A minibinder for a DUF1330 domain-containing protein

The binder covers a patch of this DUF1330 domain-containing protein where a helix lies beside beta strands, exposing nonpolar side chains bordered by polar and acidic loops. The structures and binding effects described here may be plausible, but all are computed rather than measured.

Target sequence: MTSYYSVIEVTPTQEEWIPGYIGPATQLVHKHGGKYLARTATHERVEGDRDNPALRVIIEWPSKQAALDFMNDPDYAPHLKSRSDGSISHHALVEGKDDMA

Starting binder, 82 residues: SQETQRRIEELDEEIEELKREIREEKQALKDGGDSEGEREKRKRRIRTLAGKIGFPIAFIYELSGDEEKLERDFEELRELLQ

Here is the predicted structure of the unmutated complex.
Amino acid sequence: MTSYYSVIEVTPTQEEWIPGYIGPATQLVHKHGGKYLARTATHERVEGDRDNPALRVIIEWPSKQAALDFMNDPDYAPHLKSRSDGSISHHALVEGKDDMA
Amino acid sequence: SQETQRRIEELDEEIEELKREIREEKQALKDGGDSEGEREKRKRRIRTLAGKIGFPIAFIYELSGDEEKLERDFEELRELLQ
């Protein structure tokens, strides 16, 4: 079984949705077996000239399906809408493997 | 708990540092001398810093349940961004 990782960048365009989002989103991540490895505004651009996002998130999932089940959970849908409406977000789901290993 | 209180204090410190950065960018905009492109870059940075502050505010609320502090923190952020 290979872990999967959500790698997420969030830049709010409005901030007031955030307090109502954090609790429910955290509960739903945990419901689907996810673990926050990072969820922080404290991150630095080490190289490159792309603008930094406001928040970086890394979530470890027990499987790809767990991550997809979280994203597709009907209980998450209103919270996904709140985040999508109030931010510029990018989410990549990454298999936890080294293609050279 | 003591650990929770320590986390809240760290988040409050993070908020204050980010507010200081916003004040510096706003002062630079008031001082003038920037090209149009430089002014736009500063405005984008201020929006990003505001988003960064929004997360510690929400994290403190999640840890404390303190609605009055939540409202004060957002009011202060709105005033700062004007």
């Amino acid at each position: 079984m290979t872990s999967y990782y959500s790698v997420i960048e969030v830049t709010p365009t409005q901030e007031e949705w955030i307090p109502g989002y954090i609790g429910p989103a955290t509960q739903l991540v945990h419901k689907h077996g996810g673990k926050y490895l990072a969820r922080t505004a404290t991150h630095e651009r080490v190289e490159g000239d792309r603008d930094n996002p406001a928040l970086r998130v890394i979530i470890e999932w027990p499987s790809k399906q767990a991550a997809l089940d979280f994203m597709n959970d009907p209980d998450y849908a209103p919270h996904l809408k709140s985040r999508s409406d109030g931010s510029i977000s990018h989410h990549a789901l990454v298999e936890g493997k080294d293609d050279m290993a | 708990s003591q650990e929770t209180q320590r986390r809240i204090e760290e988040l409050d410190e993070e908020i204050e540092e980010l507010k200081r950065e916003i004040r510096e960018e706003k002062q630079a905009l008031k001082d003038g001398g920037d090209s149009e492109g430089e002014r736009e870059k500063r405005k984008r940075r201020i929006r990003t810093l505001a988003g960064k502050i929004g997360f510690p505010i929400a994290f403190i609320y999640e840890l404390s349940g303190d609605e009055e502090k939540l409202e004060r923190d957002f009011e202060e952020l709105r005033e700062l961004l004007q």

The binder's second helix supplies most of the contacts and holds every mutated position unless otherwise noted. Each round mutates the template, the best design so far, and is judged against it.

Round 1. Pro56 to Arg replaces a residue with no steady target contact. The design ranks higher and becomes the template. Arg56 lies against the target's Ala41 and hydrogen-bonds to its Thr42. The gain may come from these contacts, from relieving the helix of a proline, or both.

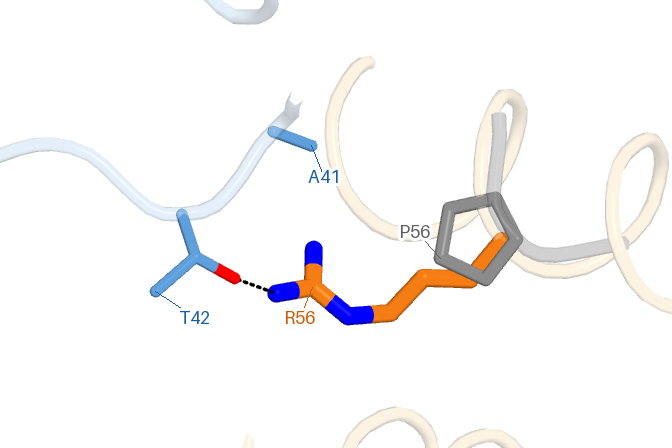
Pro56 to Arg beside target Ala41 and Thr42, with the old side chain gray, the new one orange and target residues blue. In every panel, a dashed line is a polar contact in that particular model; the discussion ignores those that don't recur across predictions.

Round 2. Lys52 to Leu changes a side chain resting on target Ala41 and Ala54. The mutation is predicted to destabilize the complex greatly and is dropped. Leucine touches both alanines, but binder Arg56 loses its hydrogen bond to target Thr42, suggesting that nonpolar contact alone is not enough here.

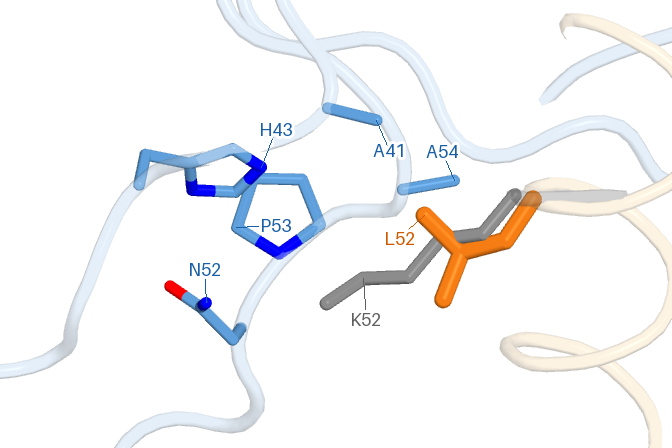
Lys52 to Leu, with target Ala41, His43 and Ala54.

Round 3. Arg44 to Tyr, Lys52 to Leu and, in the third helix, Leu77 to Asn come together. The old residues respectively form a salt bridge with target Asp51, meet its Ala41 and Ala54, and touch its Glu15. The design ranks far lower and is discarded. Tyr44 contacts Asp51 without pairing charges, Asn77 only grazes Glu15, and the bond to target Thr42 disappears again. Leu52 alone could account for the decline, so the other two cannot be judged.

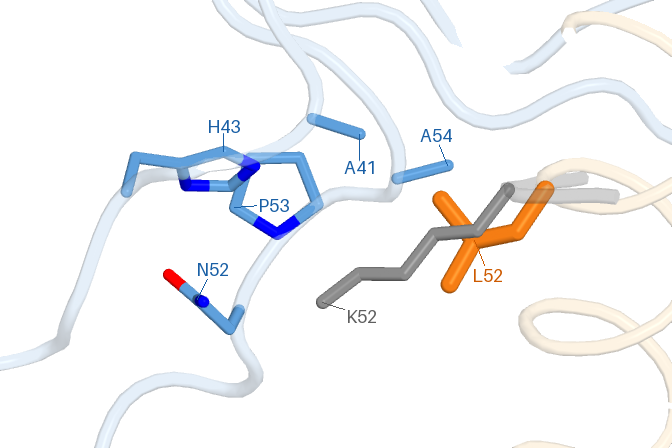
Lys52 to Leu in the triple mutant, near target Ala41 and Ala54.

Round 4. Arg44 to Val, Gly51 to Tyr and Glu62 to His are combined. Arg44 pairs with target Asp51, Gly51 skims target Pro12, Glu15 and Ala54, and Glu62 leans on target Ile22. The result is a much poorer predicted binder, and the template stands. The model cannot place it reliably on the target. Tyrosine may be too bulky for the glycine's space, though no mutation is isolated.

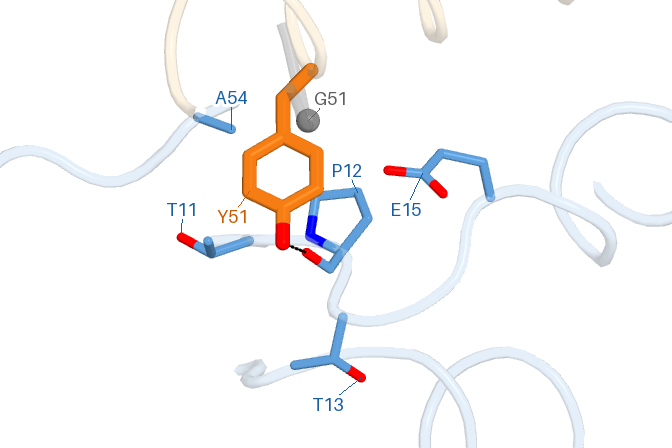
Gly51 to Tyr, with target Pro12, Glu15 and Ala54.

Round 5. Lys52 to His alters the contact with target Ala41 and Ala54. It ranks far lower and is not kept. Histidine retains both alanines, but binder Arg56 loses its bond to target Thr42, and binder Arg47 releases target Thr13 and Glu15. A short, mostly neutral ring probably cannot reproduce lysine's reach and charge.

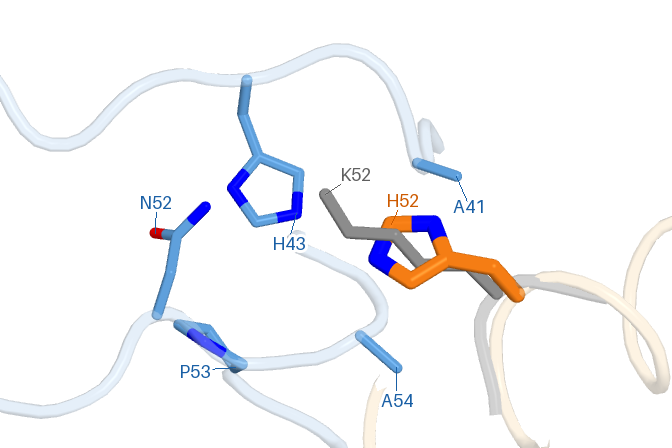
Lys52 to His, near target Ala41, His43 and Ala54.

Round 6. Arg47 to Thr shortens a residue that hydrogen-bonds to the target's Pro12 backbone, touches its Thr13 and forms a salt bridge with its Glu15. The ranking hardly moves, and the template stays. Thr47 merely brushes target Thr11 and Pro12, so the arginine's contacts seem to add little, perhaps because water competes for them.

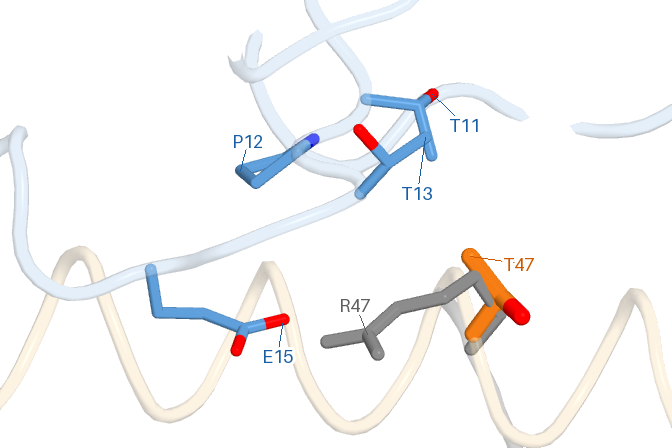
Arg47 to Thr, with target Thr11, Pro12, Thr13 and Glu15.

Round 7. Lys52 to Phe puts an aromatic ring where lysine meets target Ala41 and Ala54. Strong destabilization of the complex is predicted, so lysine remains. Both alanines are still covered, while the bond from binder Arg56 to target Thr42 is lost. Extra nonpolar surface apparently does not compensate for removing the flexible, charged chain.

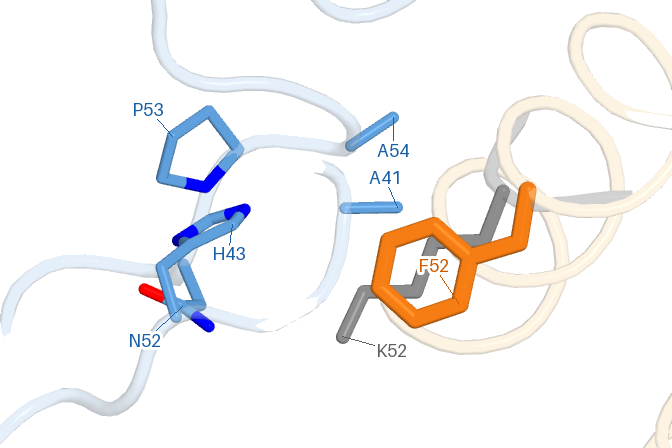
Lys52 to Phe, beside target Ala41, His43 and Ala54.

Round 8. Gly51 to Ile adds a branched side chain where the binder lightly touches target Pro12, Glu15 and Ala54. This variant ranks far lower and is set aside. As in round 4, no dependable bound arrangement emerges. The helix likely passes too close to the target here to admit a large residue.

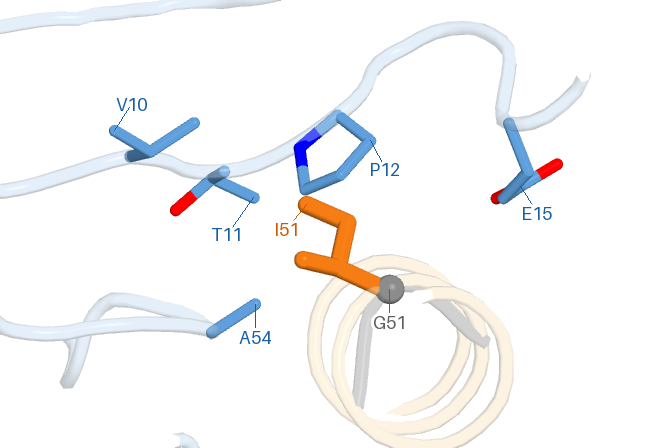
Gly51 to Ile, overlaid on the template's pose, with target Val10, Pro12, Glu15 and Ala54.

Round 9. Lys52 to Trp enlarges the residue lying on target Ala41 and Ala54. It gives a much poorer predicted binder and is dropped. Tryptophan keeps Ala54 and hydrogen-bonds to the target's Pro53 backbone, but leaves Ala41, and binder Arg56 again loses its bond to target Thr42. The new bond seems a poor exchange for the arrangement lysine supports.

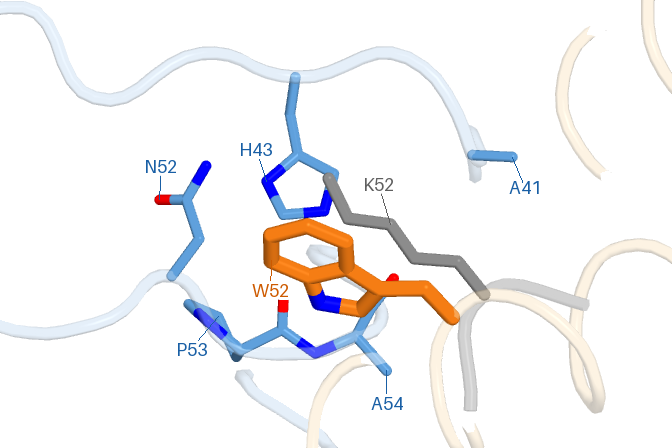
Lys52 to Trp, with target Ala41, Pro53 and Ala54.

Round 10. Gly54 to Ala adds a methyl group to a residue in glancing contact with target Glu15 and Ile18. The mutation is predicted to stabilize the complex and joins the template. The new alanine rests against Glu15, and binder Lys52 gains a hydrogen bond to the target's Ala41 backbone, although the third helix sheds contacts with target Glu15 and Glu16. Alanine probably fills a small gap and steadies its helix.

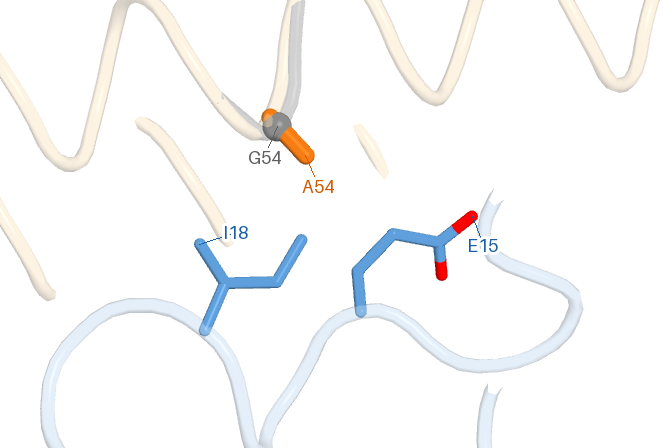
Gly54 to Ala, beside target Glu15 and Ile18.

Round 11. Glu9 to Arg reverses a first-helix charge that has no lasting target contact. The design ranks about level and is not adopted. Arginine also finds no partner, which likely explains the result, although binder Lys52 loses its backbone hydrogen bond.

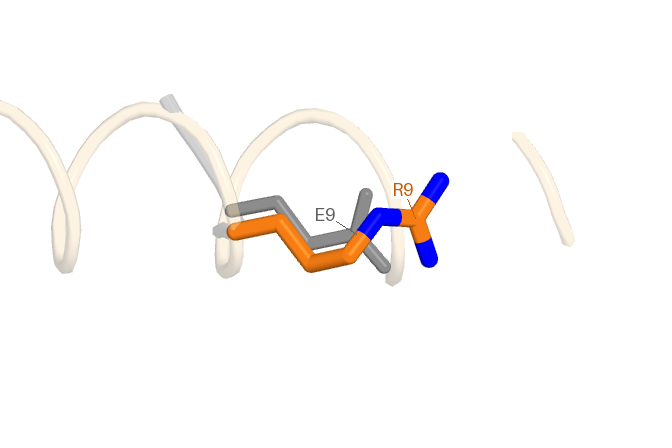
Glu9 to Arg, with no target residue near enough to draw.

Round 12. Lys52 to Val replaces the residue that now bonds to the target's Ala41 backbone while touching its Ala41 and Ala54. It ranks lower, leaving the template unchanged. Valine touches both alanines without the bond. Binder Thr48 also loses its hydrogen bond to the target's Asn52 backbone, and binder Arg56 slips off Ala41. Again, lysine appears to support its neighbors' contacts.

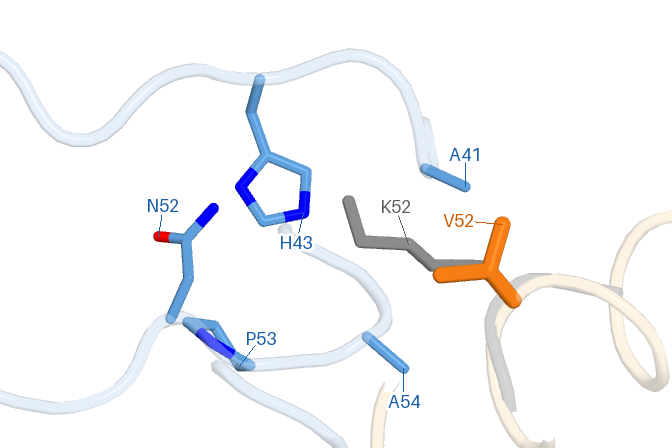
Lys52 to Val, with target Ala41, Asn52 and Ala54.

Round 13. Arg44 to Asn, Arg47 to Leu and Tyr61 to Met change, respectively, a salt bridge to target Asp51, contacts with its Thr11 and Thr13, and a contact with its Pro19. Predicted binding is essentially unchanged, and none is retained. Asn44 hydrogen-bonds to Asp51, Leu47 keeps Thr11, and Met61 makes no steady contact. These positions seem tolerant, though opposing effects could cancel.

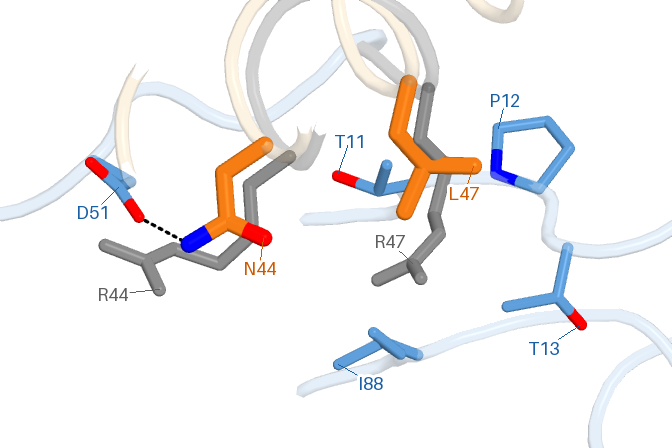
Arg47 to Leu and Arg44 to Asn, with target Thr11, Thr13 and Asp51.

Round 14. Phe59 to Met removes a ring that sits against target Ile22. The complex is predicted to be much less stable, so phenylalanine stays. Methionine makes no lasting contact, and binder Phe55, Arg56 and Ala58 lose their packing against target Val10, Ala41 and Ile18, respectively. The rigid ring probably helps seat this whole stretch of helix.

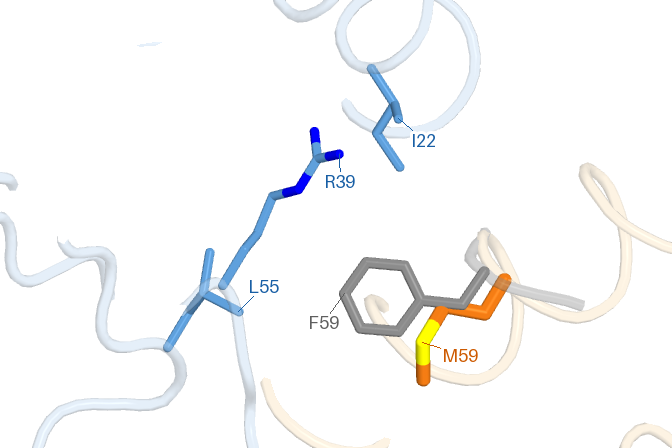
Phe59 to Met, with target Ile22, Arg39 and Leu55.

Round 15. Glu14 to Gln, Leu18 to Pro and Glu21 to Gln all fall in the binder's first helix. Glu14 only grazes target Thr42, and the others have no steady contact. The design ranks far higher and becomes the template. The new residues engage the target no more than the old, but binder Arg56 gains a hydrogen bond to the target's Ala41 backbone, and binder Phe59 reaches target Arg39 and Leu55. Proline may reshape the first helix, or reduced negative charge may suit the acidic target. Direct contacts do not explain the gain, and no single mutation can be credited.

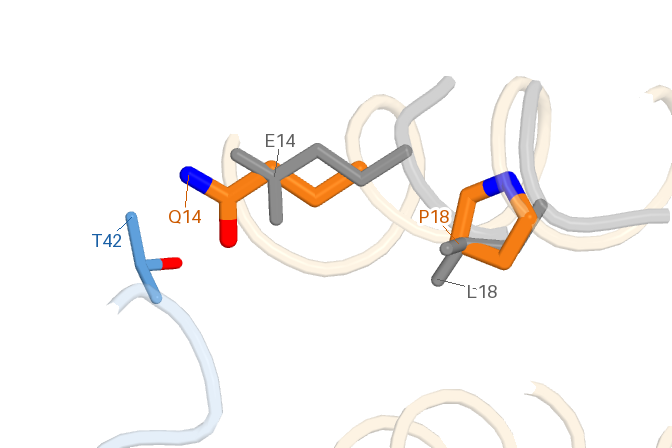
Glu14 to Gln and Leu18 to Pro, with target Thr42.

Round 16. Arg47 to Met removes the charge from a residue now touching target Thr11. The two designs rank about equally, and arginine is kept. Methionine lies along target Thr11 and Thr13, and binder Phe55 adds target Ile22. As with threonine, charge seems dispensable here.

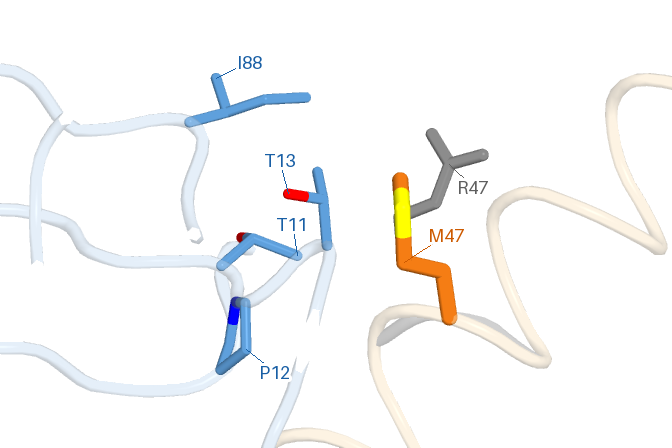
Arg47 to Met, near target Thr11, Pro12, Thr13 and Ile88.

Round 17. Ala58 to Leu enlarges a side chain set against target Ile18 and Pro19. The variant is a poorer predicted binder and is dropped. Leucine additionally reaches target Ile22, but binder Ala54, Phe59 and Glu62 lose target Glu15, Arg39 and Ile22, respectively. Its bulk probably pushes these neighbors away from the surface.

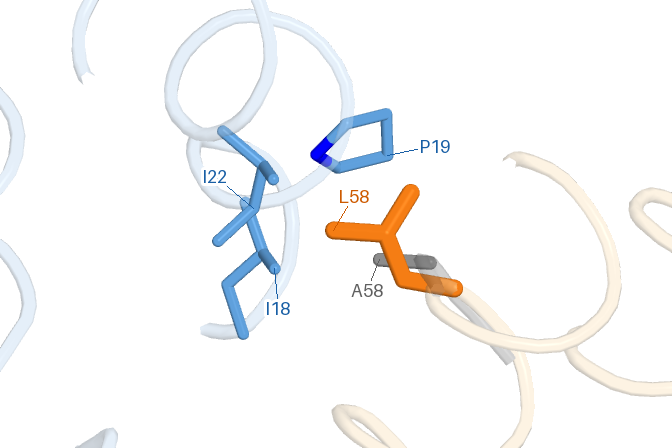
Ala58 to Leu, with target Ile18, Pro19 and Ile22.

Round 18. Glu62 to Ala trims a residue leaning on target Ile22. Predicted stability is about the same, and the template is retained. Alanine scarcely reaches Ile22, while binder Tyr61 picks up target Pro19. The glutamate's contact appears minor or easily replaced.

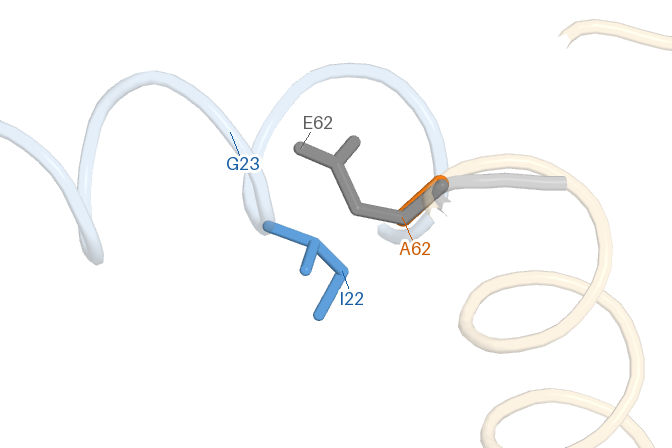
Glu62 to Ala, beside target Ile22 and Gly23.

The best design is the template from round 15, which ranks far above the start and has a confidently predicted interface. It carries Glu14 to Gln, Leu18 to Pro, Glu21 to Gln, Gly54 to Ala and Pro56 to Arg.

Final binder: SQETQRRIEELDEQIEEPKRQIREEKQALKDGGDSEGEREKRKRRIRTLAGKIAFRIAFIYELSGDEEKLERDFEELRELLQ

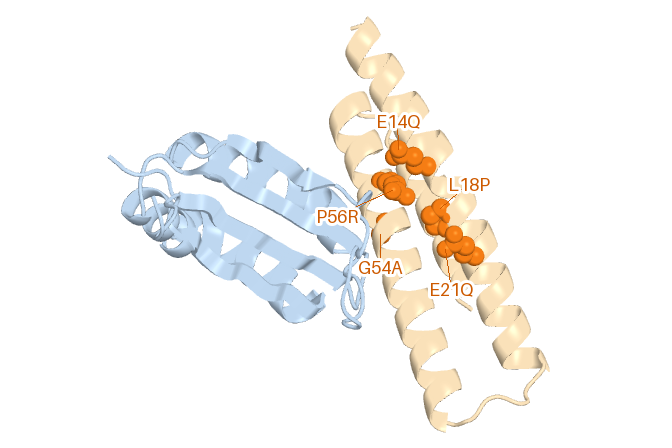
The final complex, with the target pale blue, the binder pale orange and side chains that differ from the start as orange spheres.

The predictions favor a helix that lays aromatic rings on the target's nonpolar patch. Binder Phe59 covers target Ile22, Arg39 and Leu55, and methionine is a poor substitute. Binder Phe55, never mutated, covers target Val10, Pro12, Ile18, Ala54 and Leu55. Alongside, they favor the long, basic hydrogen-bond donors Lys52 and Arg56 on the binder, facing the target's Ala41 and Thr42 loop. Where the helix approaches closely, small binder residues do best: Gly51, Ala54 and Ala58. The three first-helix mutations are supported only as a set. Binder positions 9, 47 and 62, and possibly 44 and 61, accept the changes that leave the ranking level. The predictions argue against bulk at binder positions 51 and 58, and against any ring or purely nonpolar side chain in place of Lys52.